The target is a TF-B3 domain-containing protein from Rhamnella rubrinervis, possibly just one domain of it: MAEAITVVGYEKRLTSTDVSQKLTVPGHWLQILPSLEDNNNNVQIRVLDGEGMCWEFYLSKRGAGDYKKPVLQSKEWLQFVRNKELRVGDKITIQREDDHFRGSQYRVMVEHQ

The starting design is a minibinder of 79 residues: MTPKEFLKLMEGVIKTEKDINKVDEKMEYLAILYGVDFLPEMLVELDKKGNYIVIIKVFDENGKVVDQIRVLFDKYKNQ

A model of the two together, with the target as the first chain:
Amino acid sequence: MAEAITVVGYEKRLTSTDVSQKLTVPGHWLQILPSLEDNNNNVQIRVLDGEGMCWEFYLSKRGAGDYKKPVLQSKEWLQFVRNKELRVGDKITIQREDDHFRGSQYRVMVEHQ
Amino acid sequence: MTPKEFLKLMEGVIKTEKDINKVDEKMEYLAILYGVDFLPEMLVELDKKGNYIVIIKVFDENGKVVDQIRVLFDKYKNQ
Repeated sequence: MAEAITVVGYEKRLTSTDVSQKLTVPGHWLQILPSLEDNNNNVQIRVLDGEGMCWEFYLSKRGAGDYKKPVLQSKEWLQFVRNKELRVGDKITIQREDDHFRGSQYRVMVEHQ
Repeated sequence: MTPKEFLKLMEGVIKTEKDINKVDEKMEYLAILYGVDFLPEMLVELDKKGNYIVIIKVFDENGKVVDQIRVLFDKYKNQ
């Protein structure tokens, strides 16, 4: 891939904050995530993993003063981190995938480093 | 691009951007653009006078911080 910048959709390599506190959401993910305006800065998303488990996360904006970073809130996110044994450098990928049977709107994939 | 080169580039971004959220967005963009093999992370603190201090840490693949900067964010630059 020497000839082009790889634009890899909606993926993130996890930082220490992501595995210990909360998921800081890359800004471009908001293109497929729900609008925060409609729900006063707390929106539930339901996410299906590769093992068929459904996870409920809460999207919000957090930060100091004027700095407002979109995040997945700690409680639910860290349960996922523990279950998948996520570590710094592991990669997650999210995509829009409605599953009306399970009631989920997204799929998440995990790649351990 | 090395962590030191990336952080120097980000120092310039911090000193020129008017919107602190754009600093974060540009960090994400630049990491993708240059295909870096390290993990940058931005944090924001307030100093005793209420000024923003932008901290950017660079982690290696093992989660160790290999370099970082702390730069004052002057909200009123270019007024």

The site centres on the target's stretch from Gly65 to Lys69, where Tyr67 meets the binder's second helix and first strand. It extends to target Pro26 and Gly27, a polar patch from Arg13 to Thr17, and the terminal Gln113. All structures and outcomes here are computed, with no binding measurements behind them. Each mutant is made from, and compared with, the best design so far, called the template.

We begin with E61N/K75L. In the binder's loops, Glu61 hydrogen-bonds through its backbone to target Gln113, and Lys75 forms a salt bridge with target Asp66. Following these mutations, the complex shows severely impaired predicted binding. No reliable pose emerges. Losing the salt bridge may matter, but neither mutation is tested alone.

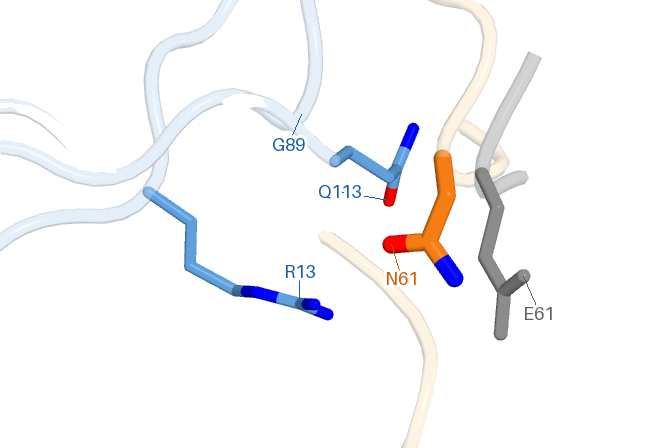
E61N beside target Arg13, Gly89 and Gln113 in the template's pose, with the old side chain gray, the new one orange and target residues blue. Here and below, any dashes link polar atoms that lie close in one sampled model; only those that persist from model to model count as bonds in the text.

Y52E replaces a second-strand tyrosine that rests against target Gly65 and Asp66 and hydrogen-bonds to the latter's backbone and side chain. The computed outcome for engagement is a large loss. The binder cannot be placed confidently, so this template may depend on the ring's contacts or tolerate an acid near Asp66 poorly.

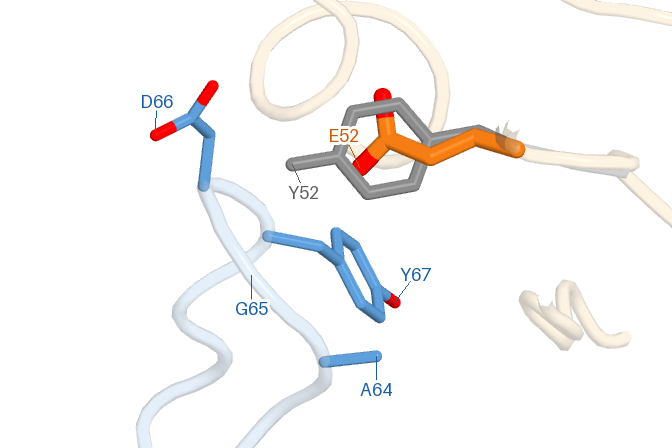
Y52E overlaid near target Gly65 and Asp66.

In E28D/L39N, binder Glu28 starts out touching target Pro26, hydrogen-bonding to the Gly27 backbone and pairing with Lys69, while binder Leu39 lies against target Arg13. The pair seems to diminish predicted affinity sharply. There is no dependable pose, but aspartate may be too short to do glutamate's work.

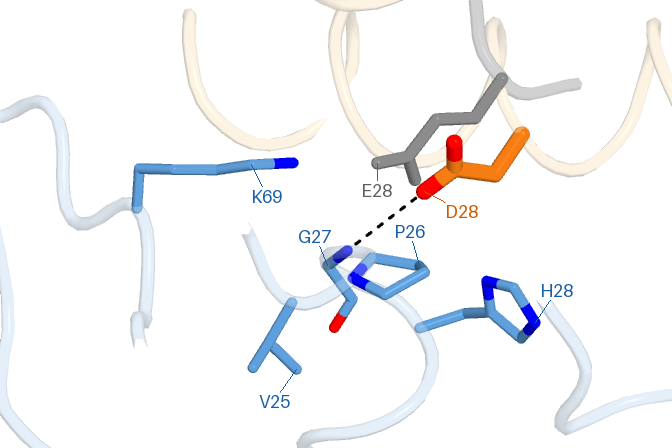
E28D with target Pro26, Gly27 and Lys69.

V44M lengthens a first-strand residue that contacts target Tyr67. If the binder undergoes this mutation, its complex is expected to form far less readily. Its placement becomes uncertain. Compact, branched valine suits a strand and probably fits beside the ring better than methionine.

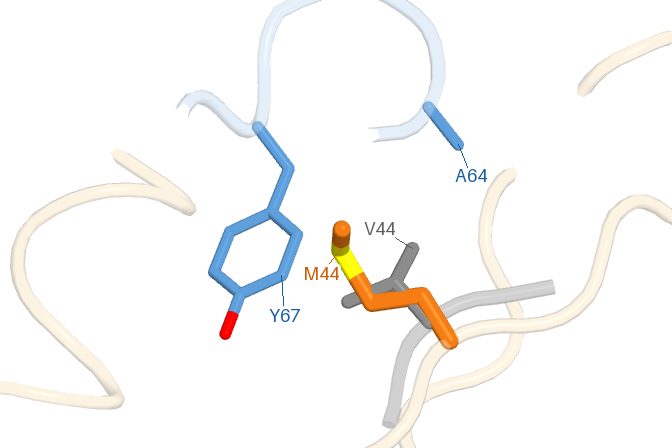
V44M overlaid near target Ala64 and Tyr67.

L30Y/E61L changes binder Leu30, a helix residue without steady target contact, and Glu61, whose backbone bonds to target Gln113. Following this pair, modelled binding improves greatly, and the mutant becomes the template. Tyr30 also lacks steady contact, and Leu61 keeps the backbone bond. Binder Leu39 takes over from Glu41 in packing against target Thr15, and binder Phe59 leaves target Ser16. These shifts do not explain so large a gain.

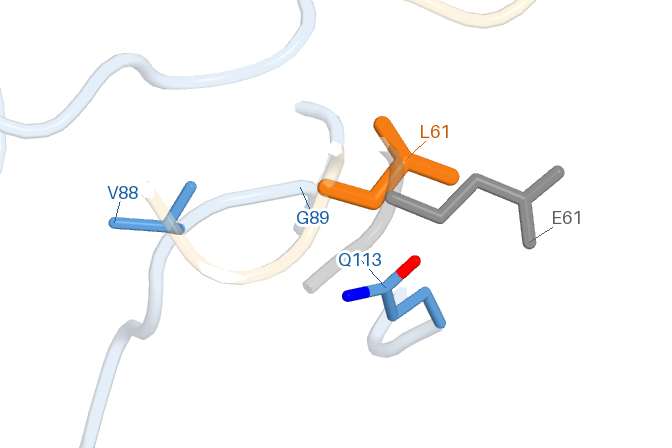
E61L with target Val88, Gly89 and Gln113.

N21K/I32L alters the second helix. Asn21 hydrogen-bonds to the backbone of target Asp66 and Lys68 and touches Tyr67; binder Ile32 has no regular partner. The predicted outcome is a loss. The binder docks differently, with Lys21 disengaged and Leu32 against target Ala64. Asparagine's short amide probably helps hold the target loop in register.

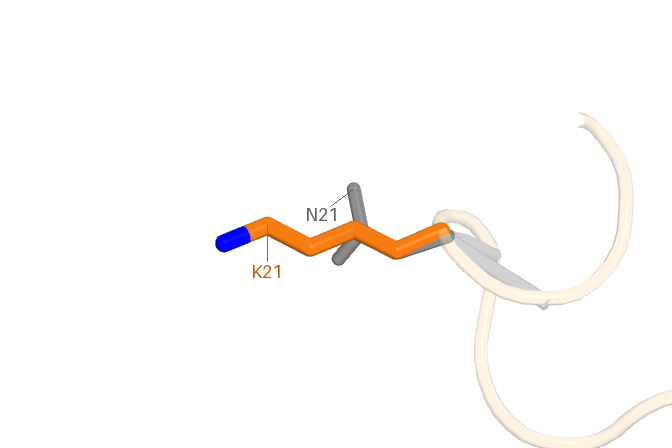
N21K in an overlay of the binders, with no target residue near enough to draw.

I20Y/Y52W enlarges binder Ile20, which lies against target Asp66 and Tyr67, and binder Tyr52, the partner of target Gly65 and Asp66. This seems to diminish computed affinity greatly. No trustworthy pose results; the larger rings may crowd the target loop.

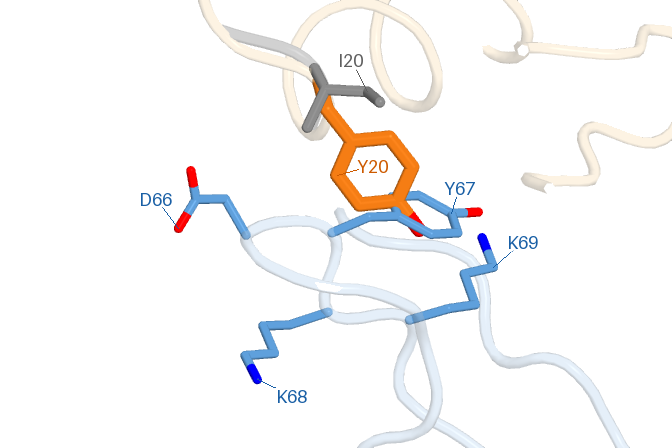
I20Y overlaid near target Asp66 and Tyr67.

E28R/I32K/E41K/L61V involves Glu28, paired with target Lys69, and binder Glu41, which hydrogen-bonds to target Thr15 and Thr17 near the like-charged Asp18. Binder Ile32 is unengaged, and Leu61 bonds to target Gln113. With these mutations, the complex is predicted to form much less readily. No pose is convincing. Reversing the charge opposite Lys69 is one plausible cause among several.

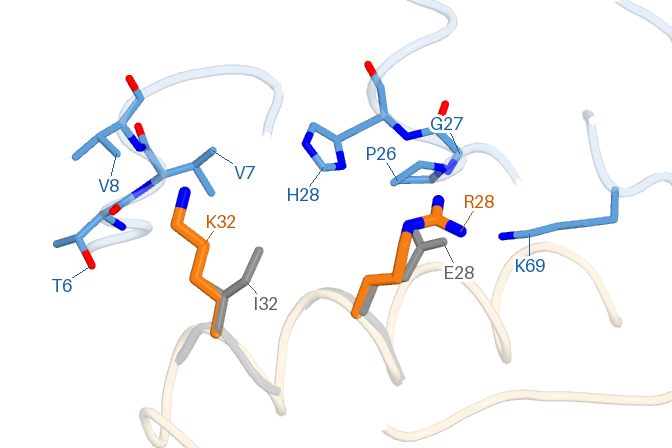
E28R/I32K overlaid near target Val8, Pro26 and Lys69.

N21R/E28H/L39F/E41P replaces Asn21 at the target loop's backbone, Glu28 at target Lys69, and Leu39 and Glu41 along the polar patch. Following these mutations, modelled binding is badly impaired. The binder moves: His28 meets target Phe101, while the other new residues only graze the target. Several anchors probably fail together, and proline may also distort the strand.

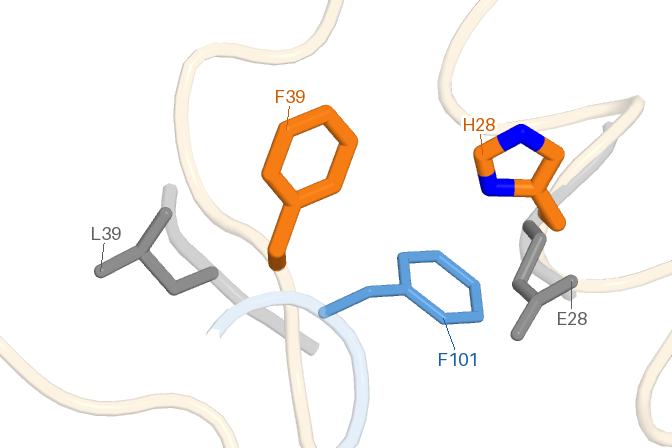
E28H/L39F in an overlay of the binders, with target Phe101.

E28Q/M42I neutralizes Glu28, the partner of target Pro26, Gly27 and Lys69, and reshapes binder Met42, which lies against target Tyr67. The computed result for engagement is a loss. Gln28 retains only the Pro26 contact, Ile42 scarcely reaches Tyr67, and binder Tyr52 and Leu61 each give up a hydrogen bond. Both the acid's charge and methionine's reach may matter.

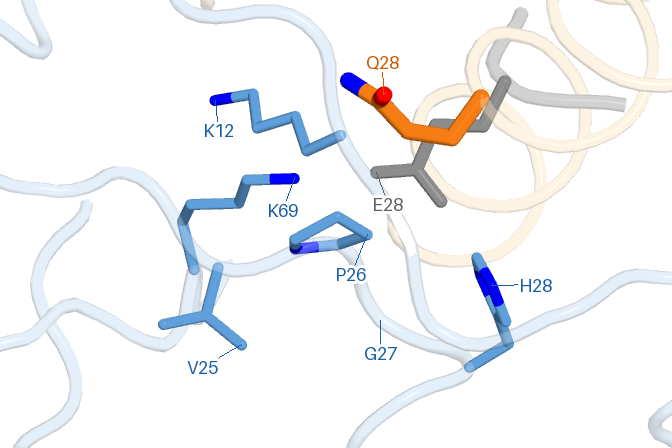
E28Q with target Pro26, Gly27 and Lys69.

F59E changes a second-strand phenylalanine that has no steady target contact in this template. It seems to enhance predicted affinity, and is carried forward. Glu59 hydrogen-bonds to both the backbone and side chain of target Ser16, although binder Glu41 loses its bond to target Thr15. A carboxylate can accept bonds from a backbone NH and a hydroxyl, which likely explains the gain.

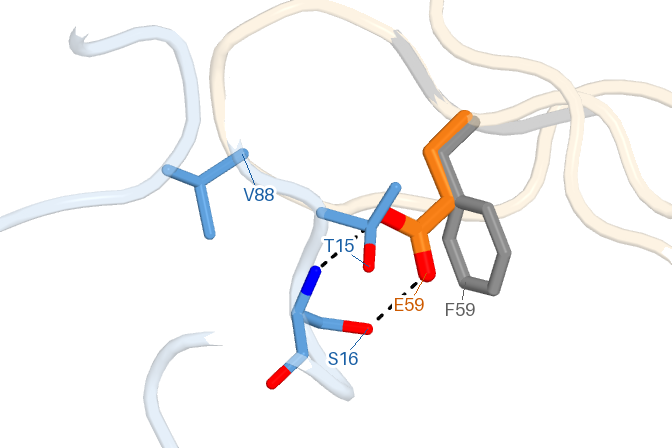
F59E with target Thr15, Ser16 and Val88.

L39M/E59A alters Leu39, against target Arg13 and Thr15, and the glutamate now bonded to target Ser16. If the binder takes both mutations, its complex is expected to form less readily. Met39 keeps leucine's partners, whereas Ala59 has none, pointing to the missing Ser16 bonds as the likelier cause.

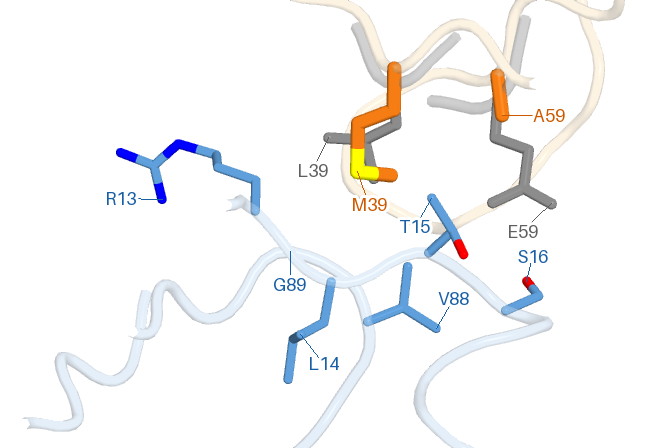
L39M/E59A with target Arg13, Thr15 and Ser16.

V71L sits in the third strand, where valine has no lasting target contact. Following it, predicted binding is about unchanged, and the template stays. Leu71 makes no steady contact either, so the extra carbon probably matters little to the interface.

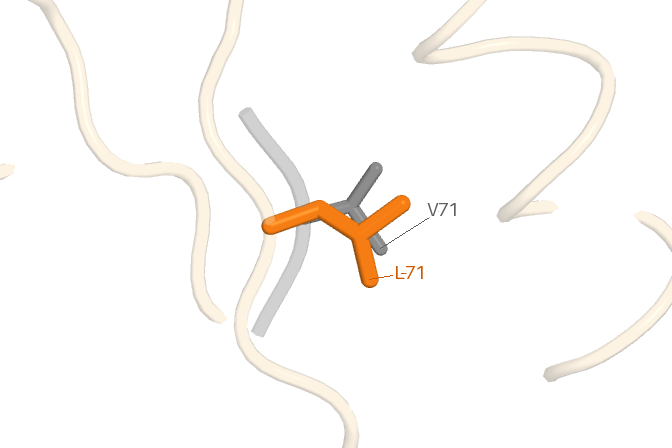
V71L, with no target residue near enough to draw.

I20K/E59Q changes Ile20, against target Asp66 and Tyr67, and binder Glu59, at target Ser16. The modelled outcome is a loss. Lys20 gains a salt bridge with Asp66 and Gln59 keeps the Ser16 bonds, but binder Tyr52 loses its bonds to Asp66, and binder Leu46 leaves target Ala64. A new salt bridge may cost more nearby than it earns, or the neutral amide may be a poorer acceptor.

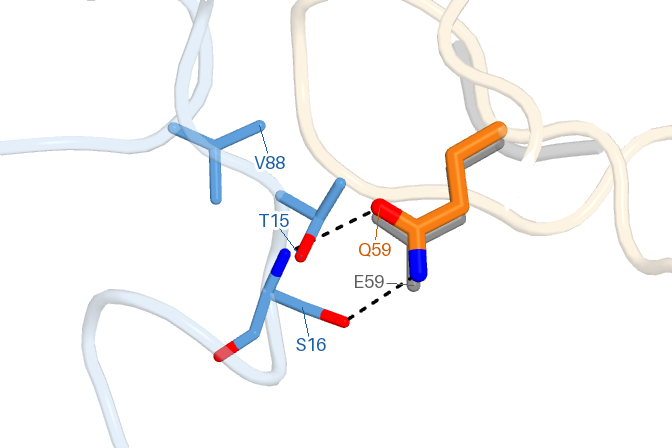
E59Q with target Thr15, Ser16 and Val88.

Y29I/L39N replaces the unengaged helix residue Tyr29 along with Leu39, which covers target Arg13 and Thr15. The pair appears to diminish predicted affinity. Yet Ile29 reaches target Ile5 and Val8, and binder Asn39 hydrogen-bonds to target Arg13 and the Leu14 backbone. Those bonds may not repay the cost of shedding water, and binder Leu61 also loses its bond to target Gln113.

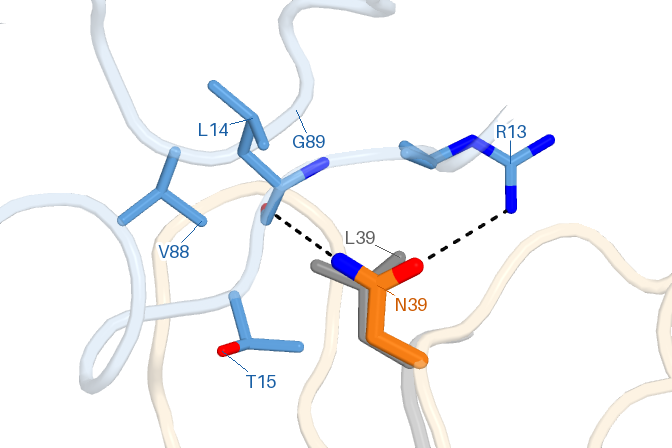
L39N with target Arg13, Leu14 and Thr15.

In Y29E/E41D/K48S/Y52E, binder Tyr29 and loop residue Lys48 start without steady contacts, Glu41 bonds to target Thr17, and Tyr52 engages target Gly65 and Asp66. With these mutations, the complex is expected to form more readily, and all four enter the template. Glu29 and Ser48 remain unengaged. Asp41 keeps the Thr17 bond and packs against target Thr15. Glu52 retains the Gly65 contact and the bond to the Asp66 backbone, despite the neighbouring like charge. Binder Met42 adds a backbone bond to target Tyr67, and Glu59 settles against target Ser16. Y52E alone is very costly in the starting design, so its effect apparently depends on context; no single mutation can claim this gain.

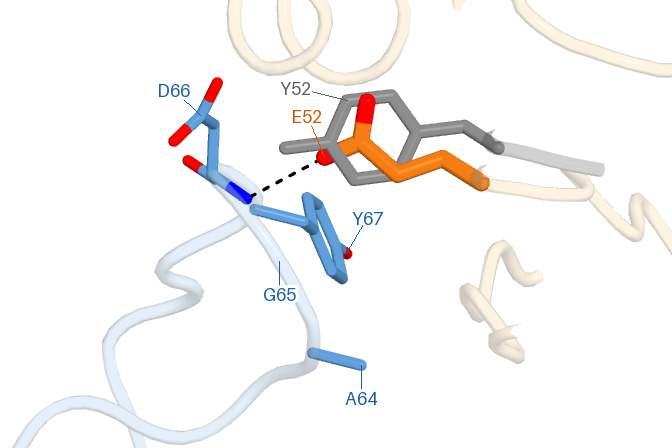
Y52E with target Gly65, Asp66 and Tyr67.

I20L/E28T/L39Y/D41E changes Ile20 at target Asp66 and Tyr67, Glu28 at target Lys69, Leu39 at target Arg13, and Asp41 at target Thr15 and Thr17. Following this set, computed binding is severely impaired. No reliable pose remains to inspect, but threonine lacks the charge and reach of Glu28, making it a reasonable suspect.

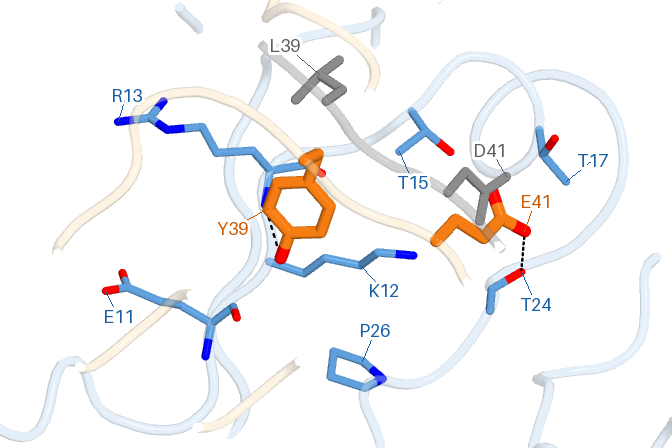
L39Y/D41E overlaid near target Arg13, Thr15 and Thr17.

L46V shortens a first-strand leucine that rests on target Ala64. The predicted outcome for engagement is a loss. Val46 only brushes target Ala64 and Gly65, binder Met42 loses its backbone bond to target Tyr67, and binder Glu52 stops packing against Gly65. Leucine's length probably helps seat the whole target loop.

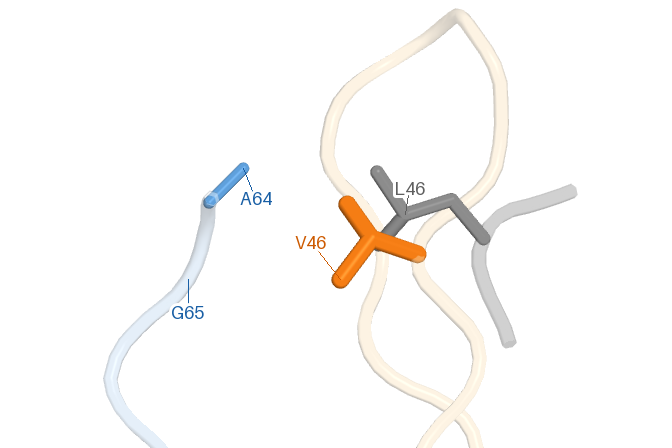
L46V with target Ala64 and Gly65.

The best design overall carries Y29E/L30Y/E41D/K48S/Y52E/F59E/E61L, has a confidently modelled interface, and is predicted to bind far better than the start: MTPKEFLKLMEGVIKTEKDINKVDEKMEEYAILYGVDFLPDMLVELDSKGNEIVIIKVEDLNGKVVDQIRVLFDKYKNQ

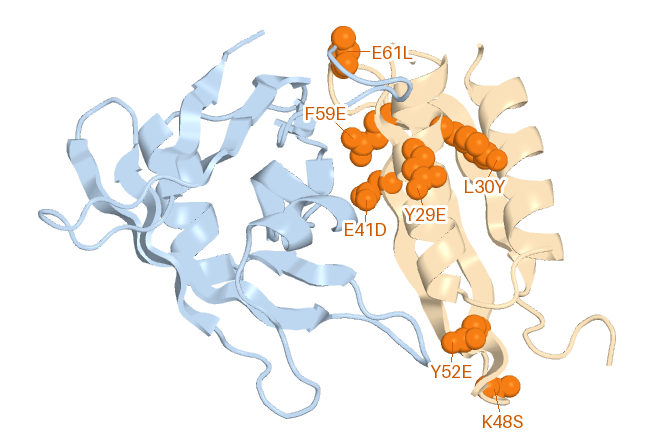
The whole final complex, target pale blue and binder pale orange, with side chains that differ from the start as orange spheres.

The predictions favor a binder that surrounds target Tyr67 with nonpolar Ile20, Met42 and Val44 and reaches target Ala64 with Leu46. Polar groups complete this grip: the amide of binder Asn21 meets the target loop's backbone, the acids Asp24 and Glu28 pair with target Lys69, and Lys75 pairs with target Asp66. Binder position 52 bonds to that aspartate's backbone, as tyrosine or, in a suitable context, glutamate. Along the polar patch, the preference is for leucine at 39 against target Arg13 and Thr15, an acid at 41 for target Thr17, and glutamate at 59 for target Ser16.

Single mutations argue for Glu59 and against lengthening Val44 or shortening Leu46. Combined mutations argue, less directly, against replacing Ile20, Asn21 or Leu39, and every mutant that gives up Glu28 is predicted to bind worse. Extra hydrogen bonds or salt bridges are best not bought at the expense of the fit around the target's Tyr67 loop.